A tryptophan on a strand of the NTF2-related export protein marked the target site, beside helices bearing both hydrophobic and charged side chains. The binder was a 66-residue minibinder with three helices. All structures and changes in binding here came from computation, not measurement.

Target sequence: MASVDFKTYVDQACRAAEEFVNVYYTTMDKRRRLLSRLYMGTATLVWNGNAVSGQESLSEFFEMLPSSEFQINVVDCQPVHDEATPSQTTVLVVICGTVKFEGNKQRDFNQNFLLTAQASPSNTVWKIASDCFRFQDWAS

Starting binder: SAGILRGMSPQEQLRFLVRLAQRMPDSAKDKIAAWAIDLLLEAPAGKEKEELARDITKLIEALDQQ

The two are predicted to dock like this:
């Protein structure tokens, strides 16, 4: 069949997204200064209810955070198709795990981000368009 | 865009970056990591991007251990 098998397409997109997540948290932990490169220039972050917008502000925000050690427990992803913009591929990524910021106890967290593909002259470029991070450790 | 050079595949460029990382001073490591991230962002979707991401994660980890 000439048409792409939907299950195969979803599986491949999710595998790529899972590996992107590994790059993200490795960069967050090891090369924090480069993290904003993974975000769109118009991206927004909501960090525990606090909004940060724009690549310059995101870079400043991430640089102010202490050193981190992230451990990822679960990554779920779903391709999202917008019929109004069918040429744009979007993947919703949901992440659960733990993080230890230097000087603080280890905490559970939940993070969602929306990866949006931007067309370039030669390739499709994936960047984070929207990001929501929350500590989820309710145990004392 | 301008990160793809002279007909080299992203995998070939990454192998070059790994070799370069072994010889460069600490001051160059952020530039090497940034180049690797750009390769990932611009790589075609699918299995090649997945493999590239895995190798780039290893490179960034290795850069930090020096």
């Amino acid at each position: 069949m000439a048409s792409v098998d939907f299950k195969t397409y979803v599986d491949q997109a999710c595998r790529a997204a899972e590996e992107f997540v590994n790059v993200y948290y490795t960069t967050m932990d090891k090369r924090r200064r480069l993290l904003s490169r993974l975000y769109m220039g118009t991206a927004t972050l909501v960090w525990n209810g606090n909004a940060v917008s724009g690549q310059e502000s995101l870079s400043e925000f991430f640089e102010m955070l202490p050193s981190s050690e992230f451990q990822i427990n679960v990554v779920d992803c779903q391709p999202v198709h917008d019929e109004a913009t069918p040429s744009q591929t979007t993947v919703l990524v949901v992440i659960c795990g733990t993080v230890k910021f230097e000087g603080n106890k280890q905490r559970d967290f939940n993070q969602n981000f929306l990866l949006t593909a931007q067309a370039s002259p030669s390739n499709t470029v994936w960047k984070i368009a929207s990001d929501c991070f929350r500590f989820q450790d309710w145990a004392s | 865009s301008a990160g793809i050079l002279r007909g080299m595949s992203p995998q070939e460029q990454l192998r070059f970056l790994v070799r370069l990382a072994q010889r460069m001073p600490d001051s160059a490591k952020d530039k090497i990591a940034a180049w690797a991230i750009d390769l990932l962002l611009e790589a075609p979707a699918g299995k090649e991007k997945e493999e590239l991401a895995r190798d780039i994660t290893k490179l960034i980890e290795a850069l930090d251990q020096q």

## Variant 1: positions 45, 57 and 63

The first variant was Ala45→Pro + Thr57→Val + Leu63→Met. In binder helix 3, Thr57 had rested on target Thr26 and Leu63 had grazed Arg31; loop residue Ala45 had no lasting contact. Predicted binding was stronger, and this variant became the incumbent, the design to beat.

Val57 lay against target Asn22, Val23 and Thr26, while the other two positions gained nothing. Trading a hydroxyl for a methyl may have improved packing, though the three replacements were not tested separately.

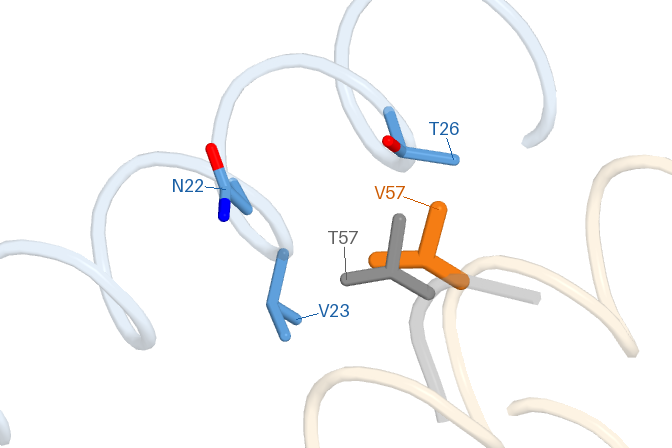
Thr57→Val with target Asn22, Val23 and Thr26, showing the old side chain in gray, the new in orange and the target residues in blue. These views use one predicted model apiece and draw its polar contacts as dashes; some don't hold up in repeat predictions, and the text doesn't count them.

## Variant 2: position 49

Lys49→Met replaced a helix 3 lysine that had no stable partner on the target. The prediction was that contact should strengthen, and the replacement was kept. Met49 reached target Ala16, Phe20 and Trp126, a nonpolar patch that probably suited a flexible, uncharged side chain better.

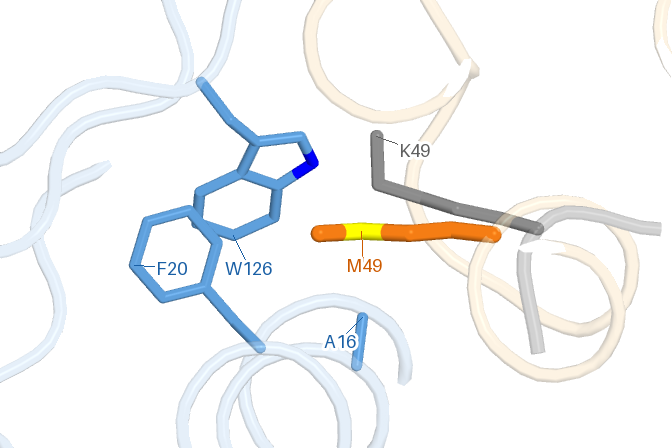
Lys49→Met with target Ala16, Phe20 and Trp126.

## Variant 3: position 34

Ala34→Met enlarged a helix 2 residue that sat against target Leu34 and Arg37. It was modelled as strongly unfavorable and was dropped. Methionine touched the same two residues, so the contacts alone did not explain the loss; there may have been room only for a small side chain.

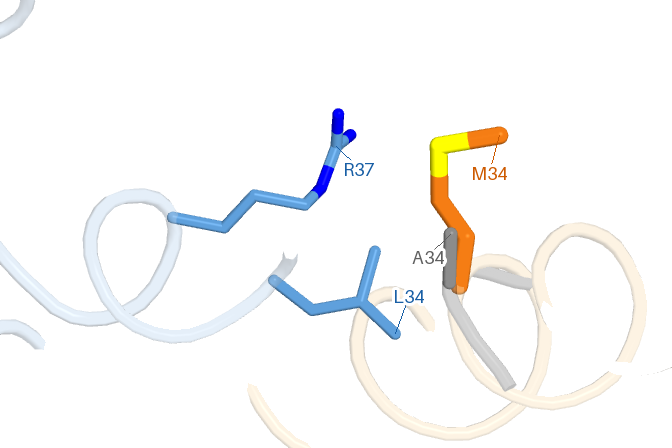
Ala34→Met with target Leu34 and Arg37.

## Variant 4: positions 45, 49 and 64

Before Pro45→Ala + Met49→Lys + Asp64→Glu, binder Pro45 lay on target Trp126, Met49 covered Ala16, Phe20 and Trp126, and Asp64 formed a salt bridge with Lys30. Expected binding was greatly reduced, so the incumbent stayed.

Ala45 lost contact, Lys49 only brushed target Thr124 and Trp126, and Glu64 bridged to Arg31 instead. Binder Leu41 also lost a backbone hydrogen bond to target Trp126. Uncovering the nonpolar patch likely contributed, in line with variant 2.

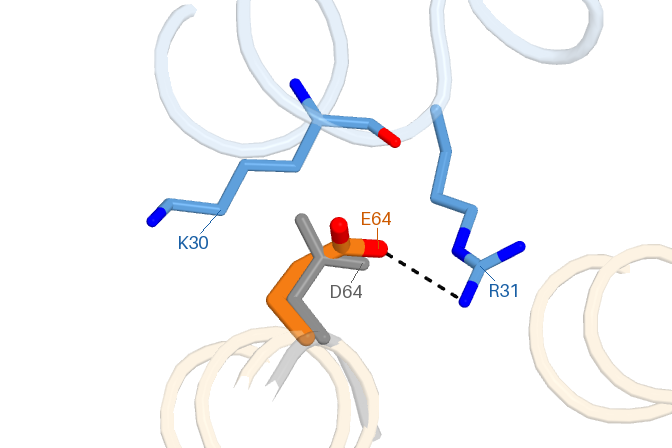
Asp64→Glu with target Lys30 and Arg31.

## Variant 5: positions 30, 42 and 54

Asp30→Gln + Glu42→Tyr + Arg54→Lys spanned helices 2 and 3. Binder Asp30 had paired with target Arg31 and Arg33, Glu42 had skimmed Asn123 and Thr124, and Arg54 had just reached Glu19. Computed binding strength seemed far lower than the incumbent's, and the variant was discarded.

It could not be placed reliably on the target. Removing a negative charge beside two arginines was a plausible cause, but the other replacements could have mattered too.

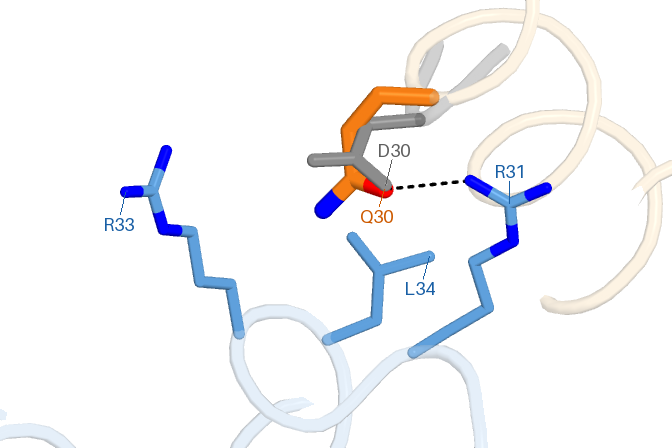
Asp30→Gln with target Arg31, Arg33 and Leu34.

## Variant 6: position 26

Asp26→Glu lengthened a helix 2 residue that had made no consistent contact. The binder was now predicted to bind more readily, and Glu26 was carried forward. It formed a salt bridge with target Arg31, presumably because the extra methylene brought its carboxylate within reach.

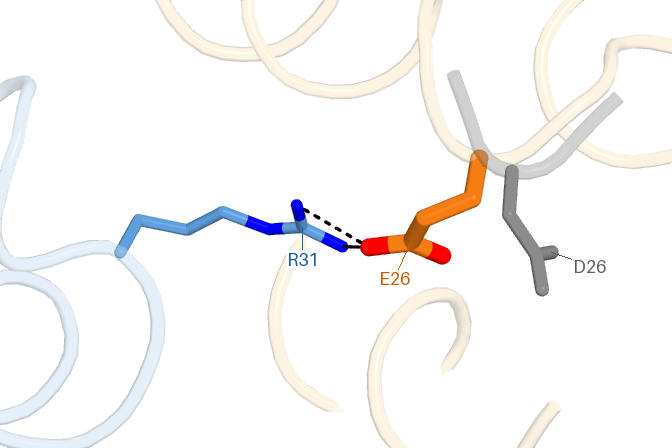
Asp26→Glu with target Arg31.

## Variant 7: position 45

Pro45→Lys replaced the loop proline resting on target Trp126. Modelled binding afterwards was weaker, and proline stayed. Lysine still lay against the tryptophan, but binder Leu41 lost touch with target Leu38. Proline's rigid ring may have helped hold the loop and neighboring helix in place.

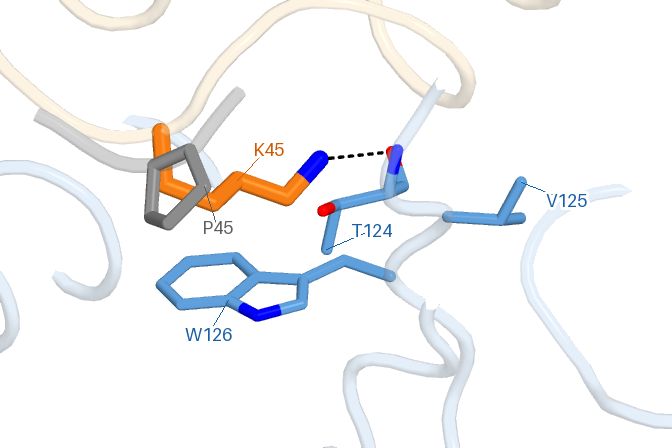
Pro45→Lys with target Thr124, Val125 and Trp126.

## Variant 8: position 37

Ile37→Met altered a helix 2 residue that touched target Leu34 and Arg37. Contact with the target was expected to weaken, so isoleucine was retained.

Met37 met target Thr27, Leu34 and Leu38, and more packing appeared around Trp126, so the contacts offered no clear explanation. Methionine may have paid more than the stiffer, branched isoleucine to settle into one conformation.

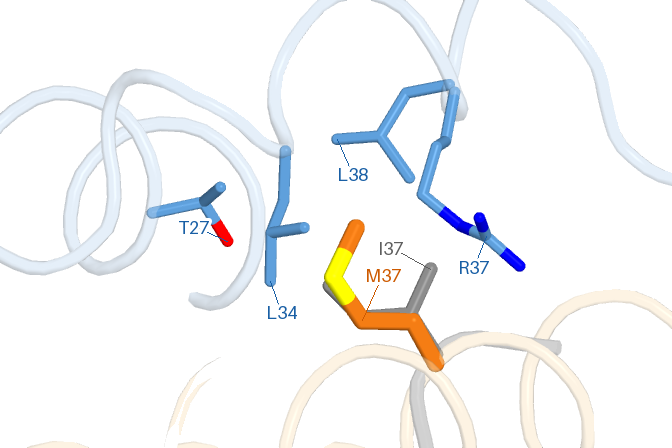
Ile37→Met with target Thr27, Leu34, Arg37 and Leu38.

## Variant 9: position 57

Val57→Ser replaced the helix 3 valine nestled against target Asn22 and Val23. The prediction was sharply unfavorable, and valine remained. Serine donated a hydrogen bond to the backbone of target Val23, which apparently did not make up for the lost nonpolar packing. Binder Glu50 also came near the like charge of target Glu19.

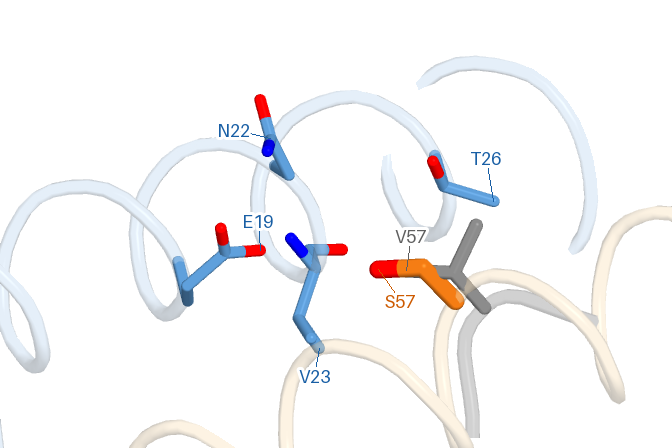
Val57→Ser with target Glu19, Asn22, Val23 and Thr26.

## Variant 10: positions 49, 54 and 57

Met49→Lys + Arg54→Glu + Val57→Glu all fell in helix 3. Binder Met49 had touched target Phe20, Arg54 had bridged to Glu19, and Val57 had lain on Asn22 and Val23. Predicted binding was severely reduced, leaving the incumbent in place.

No dependable bound arrangement emerged. The variant put charges at two nonpolar contacts and an acid opposite target Glu19, and any of these could have hurt.

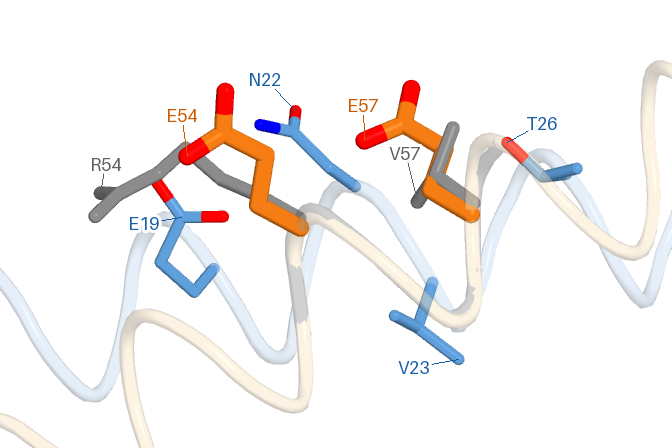
Arg54→Glu + Val57→Glu with target Glu19, Asn22, Val23 and Thr26.

## Variant 11: positions 23, 24 and 43

Next came Arg23→Glu + Met24→Glu + Ala43→Val. Binder Arg23 in helix 1 and Met24 in the following loop had no regular contact, while loop residue Ala43 grazed target Trp126. Computed binding strength seemed higher than the incumbent's, and all three were adopted.

Val43 lightly touched target Asn123 and Val125, and neither glutamate found a partner. The bridge from binder Glu26 to target Arg31 disappeared, as did some helix 2 packing, so contacts did not account for the gain. A more negative binder may have been drawn to the site's basic residues at longer range.

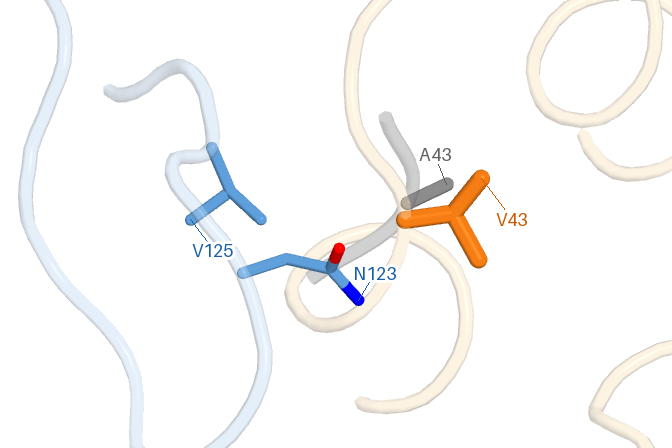
Ala43→Val with target Asn123 and Val125.

## Variant 12: position 55

Asp55→Gly removed a helix 3 side chain that had not engaged the target. The binder was modelled as binding more readily, and Gly55 was kept. Glycine made no contact either, although binder Ile37 gained one with target Leu38. Since glycine usually destabilizes helices, the reason remained unclear.

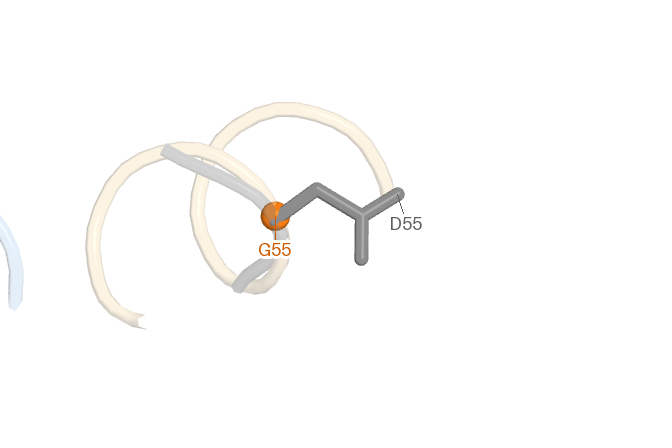
Asp55→Gly, with no target residue near enough to draw.

## Variant 13: position 61

Glu61→Asp shortened a helix 3 residue leaning on target Lys30. Predicted binding was about the same, and the incumbent stood. Asp61 formed a salt bridge with that lysine while binder Asp64 lost its own, suggesting an even trade.

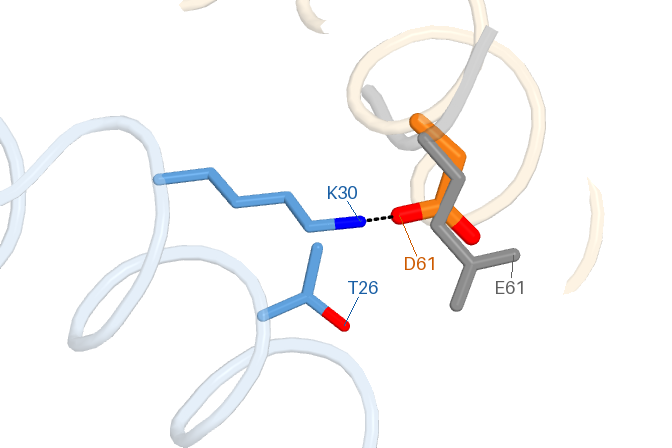
Glu61→Asp with target Thr26 and Lys30.

## Variant 14: positions 21, 29 and 49

Ala21→Ser + Lys29→Phe + Met49→Ala changed one residue in each helix. Binder Ala21 had no settled contact, Lys29 brushed target Arg31, and Met49 lay on Ala16 and Phe20. The interaction was predicted to weaken, and the variant was set aside.

Ser21 and Phe29 behaved like their predecessors, but Ala49 fell short of the target, and binder Ile37 slipped off target Thr27. Losing methionine's reach was the likeliest cause, though it was not isolated here.

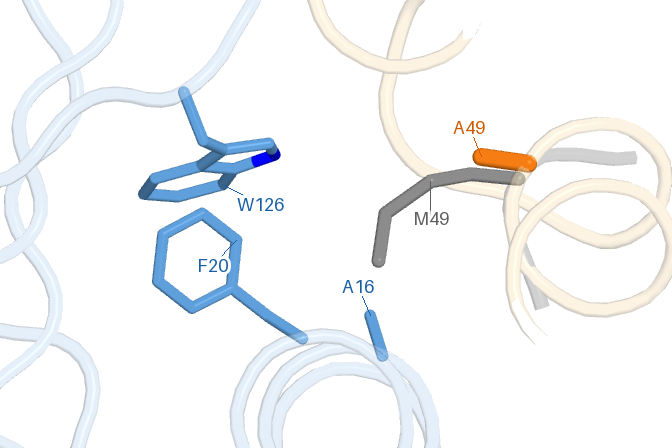
Met49→Ala with target Ala16, Phe20 and Trp126.

## Variant 15: positions 37, 41 and 61

Before Ile37→Asp + Leu41→Tyr + Glu61→Lys, binder Ile37 touched target Thr27, Leu34 and Leu38, Leu41 touched Arg37 and Lys127, and Glu61 touched Lys30. The combination was computed to be highly unfavorable and was not kept.

Its placement on the target was too uncertain to assign contacts. A carboxylate among leucines, a bulky ring at position 41 and a lysine facing a lysine were all possible causes.

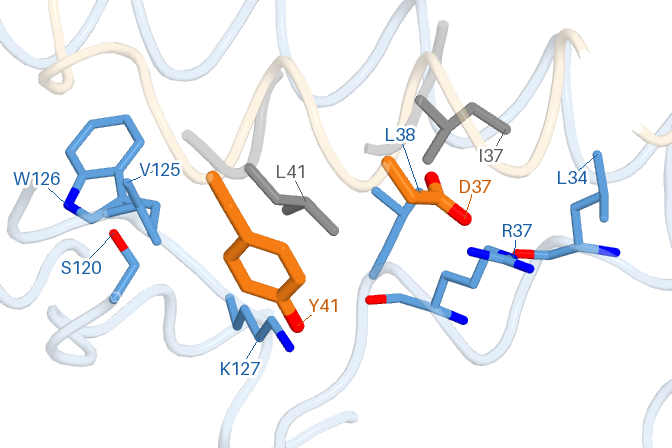
Ile37→Asp + Leu41→Tyr laid onto the incumbent's pose, with target Leu34, Arg37, Leu38, Trp126 and Lys127 among the residues drawn.

## Variant 16: positions 5, 13 and 64

In Leu5→Met + Gln13→Arg + Asp64→Ala, only Asp64 had engaged the target, through packing and a salt bridge with Lys30. Expected binding was roughly maintained, and the incumbent was unchanged.

Met5 in a loop and Arg13 in helix 1 stayed out of the interface. Ala64 still touched target Lys30, though binder Glu61 no longer did. The salt bridge was probably worth little, as is common for charge pairs near solvent.

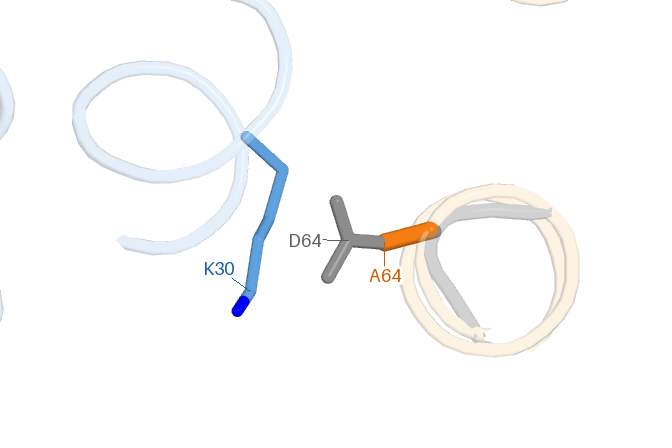
Asp64→Ala with target Lys30.

## The resulting design

Variant 12 was the best overall, with predicted binding far stronger than at the start. It carried Arg23→Glu + Met24→Glu + Asp26→Glu + Ala43→Val + Ala45→Pro + Lys49→Met + Asp55→Gly + Thr57→Val + Leu63→Met.

Final binder: SAGILRGMSPQEQLRFLVRLAQEEPESAKDKIAAWAIDLLLEVPPGKEMEELARGIVKLIEAMDQQ

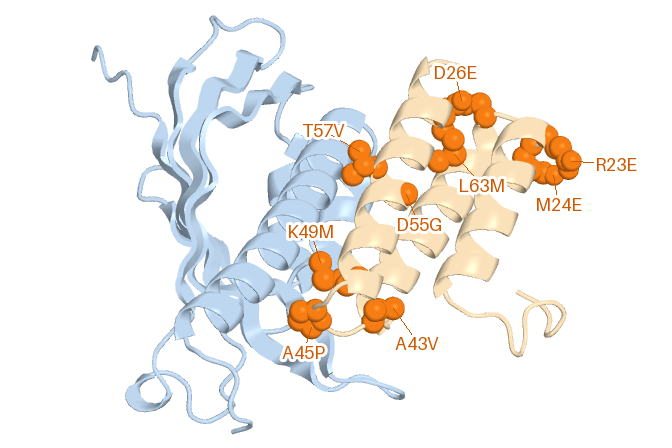
The final complex, with the target in pale blue, the binder in pale orange and side chains that differ from the start as orange spheres.

## What the predictions favored

Binder helices 2 and 3 and their connecting loop carried the interface. The predictions favored nonpolar side chains of particular shapes: a long methionine at 49 for target Ala16 and Phe20, valine at 57 for Asn22 and Val23, isoleucine at 37 for Leu34 and Leu38, proline at 45 for Trp126, and a small alanine at 34. Binder Leu40, Leu41 and Ile60 added packing but were never varied alone.

Around this core, the favored designs matched charges, with binder Glu26 and Asp30 toward target Arg31, Asp38 toward Arg37, and Arg54 toward Glu19. Of these, only Glu26 was tested alone, and its bridge did not persist. Pairing with target Lys30 from positions 61 and 64 appeared more forgiving.

The predictions argued against bulk at 34, methionine at 37, lysine at 45 or 49, and serine at 57. Less directly, the combined replacements also warned against shortening the side chain at 49, neutralizing 30, or placing a charge at 37 or 57.